# Editing a minibinder against arsenate reductase

Target, arsenate reductase: MKPVIFHNAKCQKSRNGLQYIKDKKIEPEVIEYLKDKPFTVQSLKEIVKKLGVKPFEIVRTQEADYKKIYKGKIFSDDQWINILIENPRLIRRPIIVVGDKAIFGDILEHIDTLL

Starting binder: NEPAEGGERLNEPEIRAVFRRLAELFRRFAATKDPAIYAELMAIMNRYRLPAGERPAMRVMRERVEEVRQ

Here is the predicted structure of the unmutated complex.
Amino acid sequence: MKPVIFHNAKCQKSRNGLQYIKDKKIEPEVIEYLKDKPFTVQSLKEIVKKLGVKPFEIVRTQEADYKKIYKGKIFSDDQWINILIENPRLIRRPIIVVGDKAIFGDILEHIDTLL
Amino acid sequence: NEPAEGGERLNEPEIRAVFRRLAELFRRFAATKDPAIYAELMAIMNRYRLPAGERPAMRVMRERVEEVRQ
Repeated sequence: MKPVIFHNAKCQKSRNGLQYIKDKKIEPEVIEYLKDKPFTVQSLKEIVKKLGVKPFEIVRTQEADYKKIYKGKIFSDDQWINILIENPRLIRRPIIVVGDKAIFGDILEHIDTLL
Repeated sequence: NEPAEGGERLNEPEIRAVFRRLAELFRRFAATKDPAIYAELMAIMNRYRLPAGERPAMRVMRERVEEVRQ
């Protein structure tokens, strides 16, 4: 199964994750989600389901916009999906997907579990 | 130290070390199906309470271990 990596080339952890996959002689499909903006409600829900987490759990809570706008407020899962589609910088990266499974690749050893 | 239920909170180097150990044990378990290695894998995976960002990889490891055992 060909991996898909949701990648941010400006992020060191995302670059490290991509290189780690390539070092295993695997050529992933690379999606630069901040440039391509590929997410729909359905596609992001599918990714969150594959991760096995709630939508809020993919949010980068260290982001200034999270702290200024969203921190301390309660949103439904559907509302979080819409927020993340409109603000993809809030999505934790990289996300690596193989078939029906997904992990966060910001810790390289997690990639070993998936591949 | 203020671990979650039955577990310790880990910093990033410790998380990496845990997953390296799991990968090593999994390779040996996949090759041998040794029940002692299974028990050690389960003990490690049950010992720690991980944040949401680290839980997906632990779930994948559990699934792979069970696929081999079955």

All structures and outcomes here come from computational prediction, so real binding may differ.

## Gly53 to Tyr and Arg59 to Leu

Q: What happens when binder Gly53 becomes Tyr and Arg59 becomes Leu?

A: Predicted affinity holds about level, so the starting design stays. Tyr53 rests against target Arg92 and Phe104, which glycine only grazes, while Leu59 gives up hydrogen bonds to the backbone of target Lys50 and Leu51. A gain and a loss may cancel.

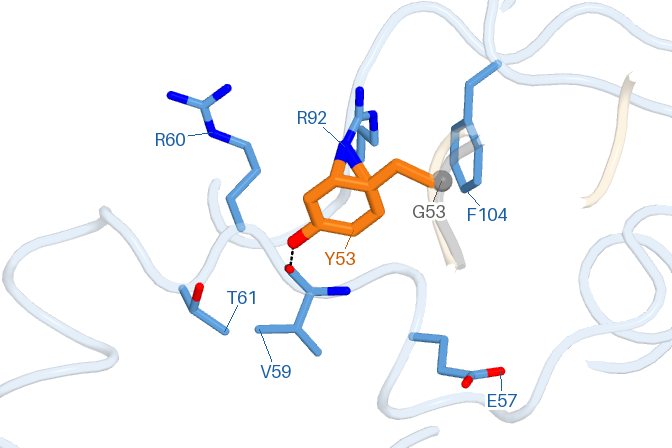
Gly53 to Tyr near target Arg92 and Phe104, with the old residue gray, the new orange and the target's residues blue. Only one of the repeated predictions is pictured each time, with dashes for its possible hydrogen bonds; the discussion ignores those that don't recur across predictions.

## Ala57 to Pro and Met61 to Gln

Q: How does the binder fare with Ala57 to Pro and Met61 to Gln?

A: It underperforms badly in silico, and neither edit is kept. Ala57 normally meets target Ile103 and His110, and Met61 meets target Thr113, but this variant cannot be placed reliably. Proline may distort the binder's third helix, though Gln61 could share the blame.

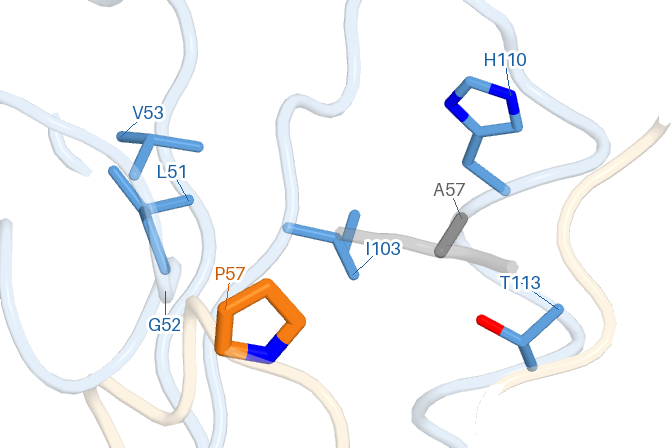
Ala57 to Pro, overlaid on the earlier pose, near target Ile103 and His110.

## Ala52 to Arg and Arg59 to Lys

Q: What follows from the binder edits Ala52 to Arg and Arg59 to Lys?

A: Predicted affinity rises, and both edits carry forward. Arg52 keeps alanine's contact with target Glu57 and brings a complementary charge. Lys59 retains the hydrogen bond to target Lys50's backbone, trading the one to Leu51 for contact with Gly52. Binder Val60 also reaches target Ile103. This variant alone cannot divide the credit.

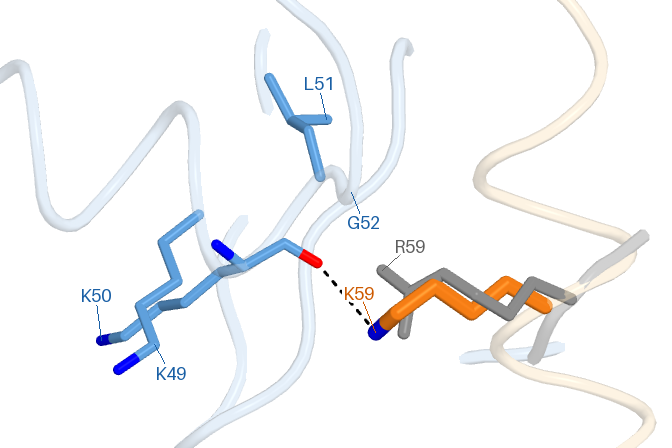
Arg59 to Lys beside target Lys50, Leu51 and Gly52.

## Phe19 to Leu

Q: What does Phe19 to Leu do in the binder's first helix?

A: It is expected to reduce affinity, so Phe19 stays. The ring spans target Glu109, His110 and Thr113, whereas leucine misses Thr113, and binder Glu12 also loses target Ile107. The smaller side chain probably covers this target helix less well.

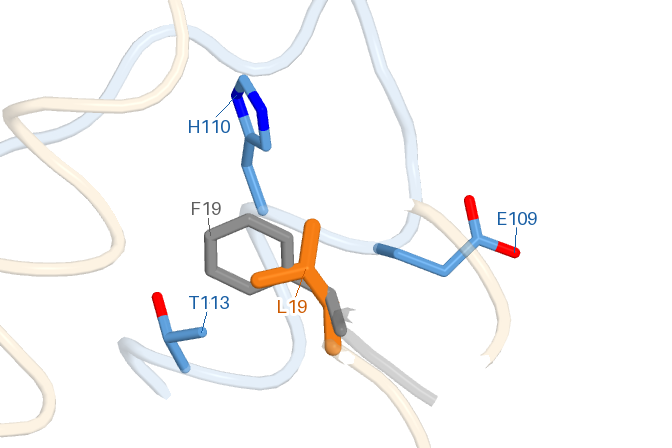
Phe19 to Leu beside target Glu109, His110 and Thr113.

## Lys59 to Arg

Q: With Arg52 in place, how does binder Lys59 to Arg compare?

A: It is inferior by the score, and Lys59 remains. Arginine recovers the hydrogen bond to target Leu51's backbone but loses Gly52, while binder Glu54 gains a salt bridge to target Arg92. Lysine therefore helps in this setting, though the contacts do not clearly say why.

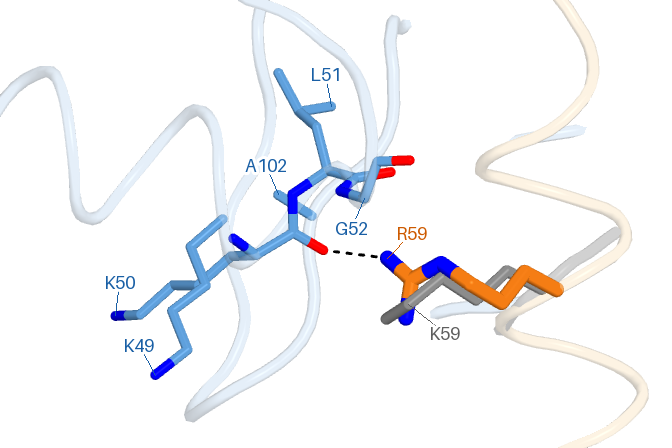
Lys59 to Arg near target Lys50, Leu51 and Gly52.

## Pro56 to Val

Q: How does the binder respond to Pro56 to Val?

A: Predicted affinity falls, so proline stays. Pro56 nestles among target Leu51, Val53, Ile103 and Phe104, and valine loses Val53. Binder Glu12, Lys59 and Val60 also lose target Ile107, Gly52 and Leu114, respectively. The compact ring seems to fit this hydrophobic patch better than a branched side chain.

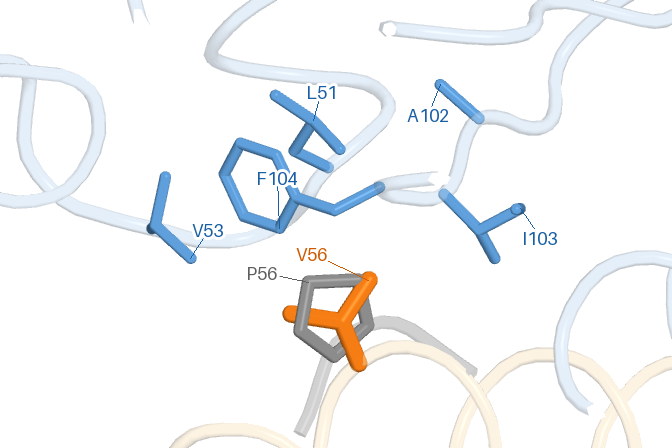
Pro56 to Val among target Leu51, Val53, Ile103 and Phe104.

## Ala23 to Met

Q: What is the effect of Ala23 to Met in the binder's first helix?

A: The edit is predicted to boost binding and joins the best design so far. Alanine scarcely reaches target Asp112, while methionine lies against both Asp112 and Thr113. The longer nonpolar side chain likely fills space that alanine leaves open.

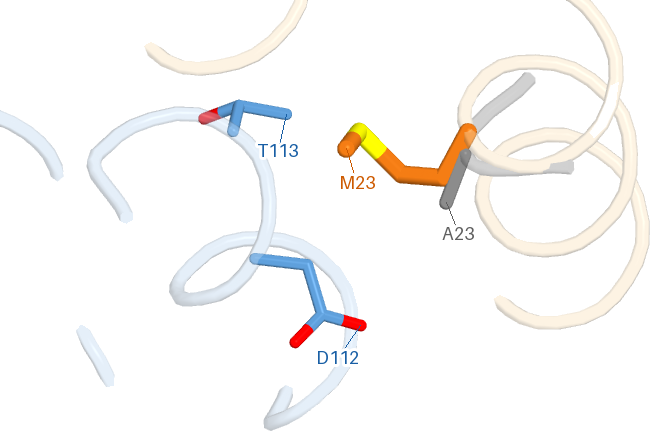
Ala23 to Met beside target Asp112 and Thr113.

## Met23 to Ile and Glu54 to Ser

Q: How do Met23 to Ile and Glu54 to Ser affect the binder?

A: This variant outperforms the best design so far in silico and replaces it. Ile23 keeps contact with target Asp112 and Thr113. Ser54 gives up glutamate's packing against target Ile107 and His110, but preserves the hydrogen bond to His110 and removes a negative charge near target Asp106. Binder Ala57 also gains contact with target Ile103. Relief of repulsion is plausible, although neither edit is tested alone.

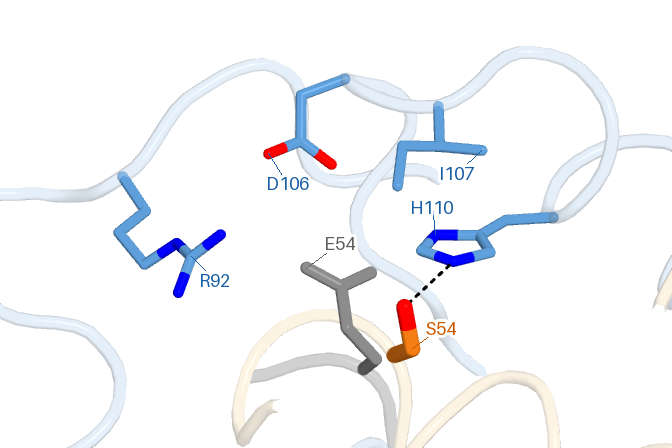
Glu54 to Ser near target Asp106, Ile107 and His110.

## Gly53 to Asn and Val60 to Tyr

Q: What comes of pairing binder Gly53 to Asn with Val60 to Tyr?

A: The pair is far inferior by the score and is dropped. No dependable binding arrangement emerges. Val60 normally sits among target Lys101, Thr113 and Leu114, where tyrosine may be too bulky. Asn53, replacing a glycine that only skims the target, may also contribute.

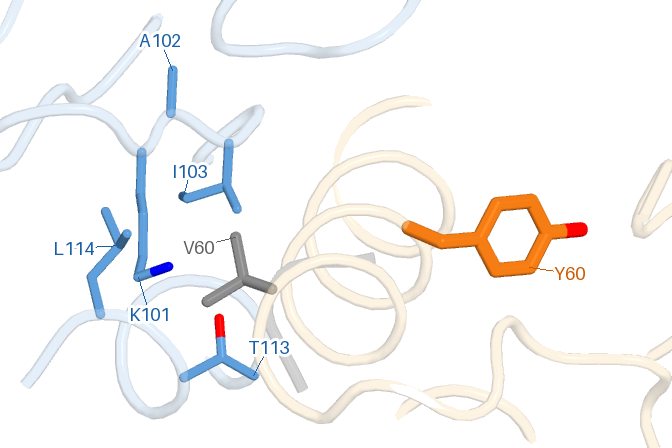
Val60 to Tyr, overlaid on the earlier pose, near target Lys101, Thr113 and Leu114.

## Ala57 to Phe and Glu67 to Thr

Q: What if binder Ala57 becomes Phe and Glu67 becomes Thr?

A: Predicted affinity falls sharply, and both edits are discarded. Phe57 keeps target His110 but exchanges Ile103 for Thr113, and Thr67 loses the salt bridge to target Lys101. Binder Ser54 loses its hydrogen bond, and the first helix's contacts shift too, suggesting that the large ring pushes the binder out of position.

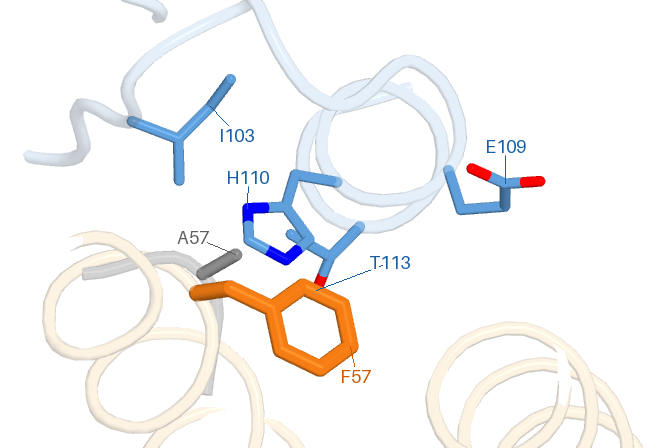
Ala57 to Phe near target Ile103, His110 and Thr113.

## Arg52 to His and Ala57 to Glu

Q: How does a binder with Arg52 to His and Ala57 to Glu compare?

A: It underperforms by a wide margin in silico and is set aside. His52 loses steady contact with target Glu57. Binder Glu57 keeps target Ile103 and His110 and adds a hydrogen bond to Phe104's backbone. Burying a charge there may cost more than that bond repays, but losing Arg52 could matter too.

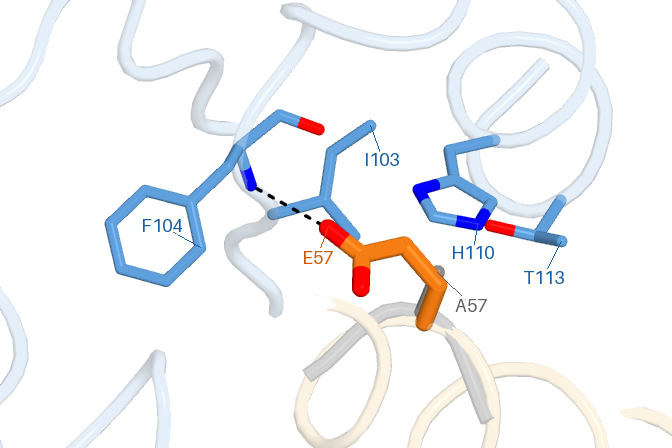
Ala57 to Glu near target Ile103, Phe104 and His110.

## Met61 to Tyr and Glu67 to Gly

Q: What do Met61 to Tyr and Glu67 to Gly do to the binder?

A: They are expected to reduce affinity greatly, and neither is kept. Beforehand, Met61 brushes target Thr113 and Glu67 pairs with target Lys101. Afterward, the binder's placement is too uncertain to assign contacts. Tyrosine's bulk or glycine's tendency to loosen helices could be responsible.

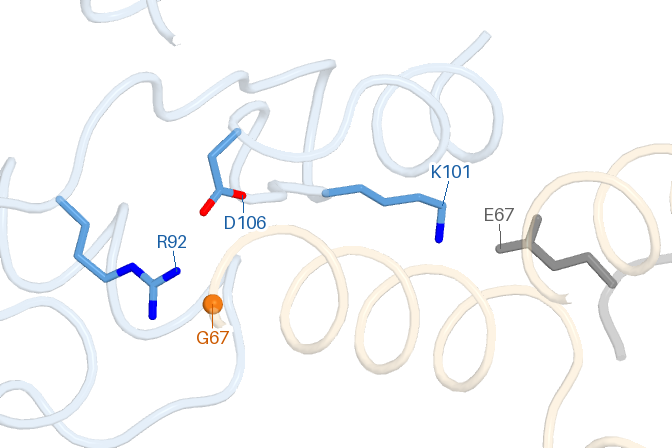
Glu67 to Gly, overlaid on the earlier pose, with target Arg92, Lys101 and Asp106.

## Lys59 to Arg, with Ile23 and Ser54

Q: Now that the binder carries Ile23 and Ser54, what does Lys59 to Arg do?

A: The variant is about equal by the score, so Lys59 stays. This time arginine keeps contact with target Gly52, and the backbone hydrogen bond moves there from Lys50. Lysine's earlier advantage apparently depends on the surrounding design.

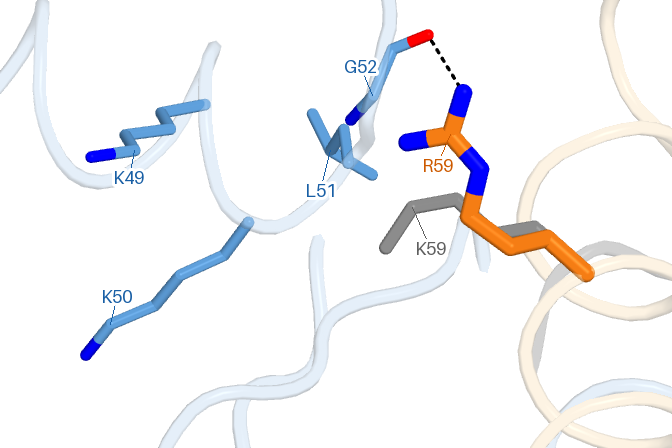
Lys59 to Arg beside target Lys50 and Gly52.

## Met61 to Leu and Glu67 to Arg

Q: What results from binder Met61 to Leu together with Glu67 to Arg?

A: Predicted affinity is essentially unchanged, and the edits are not adopted. Leu61 settles against target Thr113, while Arg67 replaces the salt bridge to target Lys101 with a like charge. Binder Glu12 gains a salt bridge to target Lys13, and binder Lys59 loses its contacts. Either the Glu67 bridge is dispensable or the gains offset it.

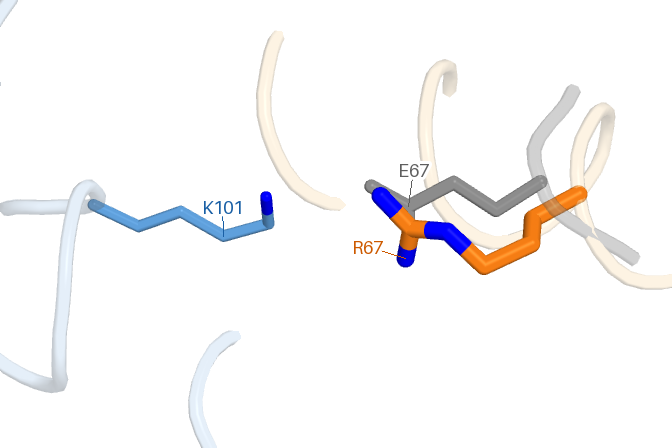
Glu67 to Arg beside target Lys101.

## Pro56 to Ala and Glu67 to Ile

Q: Where do Pro56 to Ala and Glu67 to Ile leave the binder?

A: They are predicted to diminish binding and are left behind. Ala56 keeps target Leu51 and Ile103 but misses Val53 and Phe104, and Ile67 cannot pair with target Lys101. Binder Lys59 loses its contacts too. The thinner packing echoes Pro56 to Val, though this variant does not isolate it.

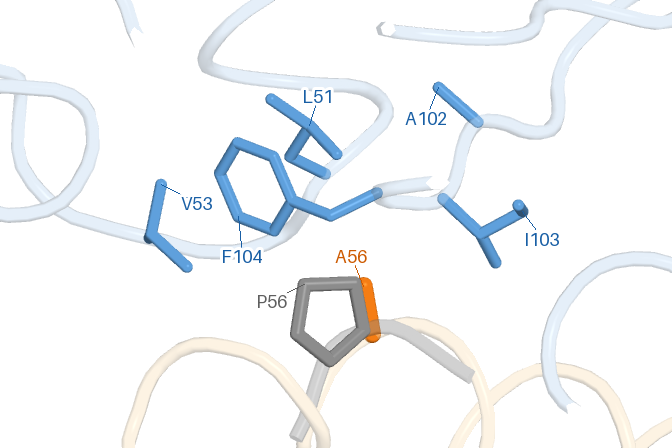
Pro56 to Ala among target Leu51, Val53, Ile103 and Phe104.

## Glu12 to Asp and Met61 to Asn

Q: How do the binder edits Glu12 to Asp and Met61 to Asn fare?

A: Predicted affinity falls steeply, and neither is retained. Glu12 normally lies against target Ile107 and Met61 near target Thr113, but the variant yields no trustworthy complex, so contacts cannot explain the drop. Both new residues are shorter and less favorable in helices, which may matter.

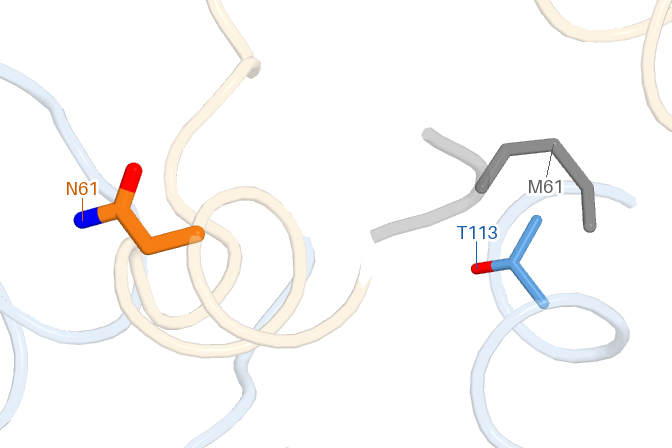
Met61 to Asn, overlaid on the earlier pose, beside target Thr113.

## Ala23 to Ile, Ala52 to Arg, Glu54 to Ser and Arg59 to Lys

The overall best design carries these edits. It is far superior to the start by the score, and its interface is predicted with confidence.

Final binder: NEPAEGGERLNEPEIRAVFRRLIELFRRFAATKDPAIYAELMAIMNRYRLPRGSRPAMKVMRERVEEVRQ

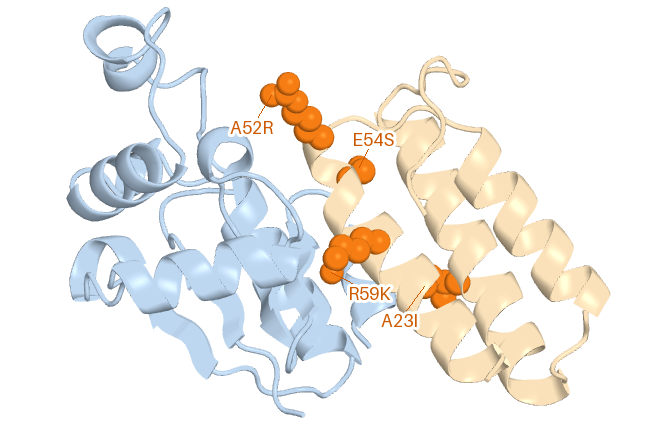
The whole final complex, with the target pale blue, the binder pale orange and side chains that differ from the start as orange spheres.

## What this target wants from a binder

In the binder's third helix, the predictions favor compact nonpolar residues: Pro56 against target Leu51, Val53, Ile103 and Phe104, with Ala57 and Val60 alongside. Around them, they favor a small neutral hydrogen-bonding residue at 54 facing target His110, Arg52 near target Glu57, and Lys59 at the backbone of target Lys50, although arginine can match that lysine. Binder Glu63 and Glu67 pair with target Lys101, and binder Arg64 hydrogen-bonds to target Thr113's backbone.

In the first helix, they favor aromatic Phe19 and a nonpolar residue larger than alanine at 23, together covering the target helix from Glu109 to Thr113. Binder Arg16 and Arg20 form salt bridges with target Glu109, though no edit tests them.

The predictions argue against shrinking binder Phe19 or replacing Pro56. Proline, bulk or negative charge at 57, tyrosine at 60, and polar or aromatic residues at 61 also look unfavorable, but that evidence comes entirely from paired edits.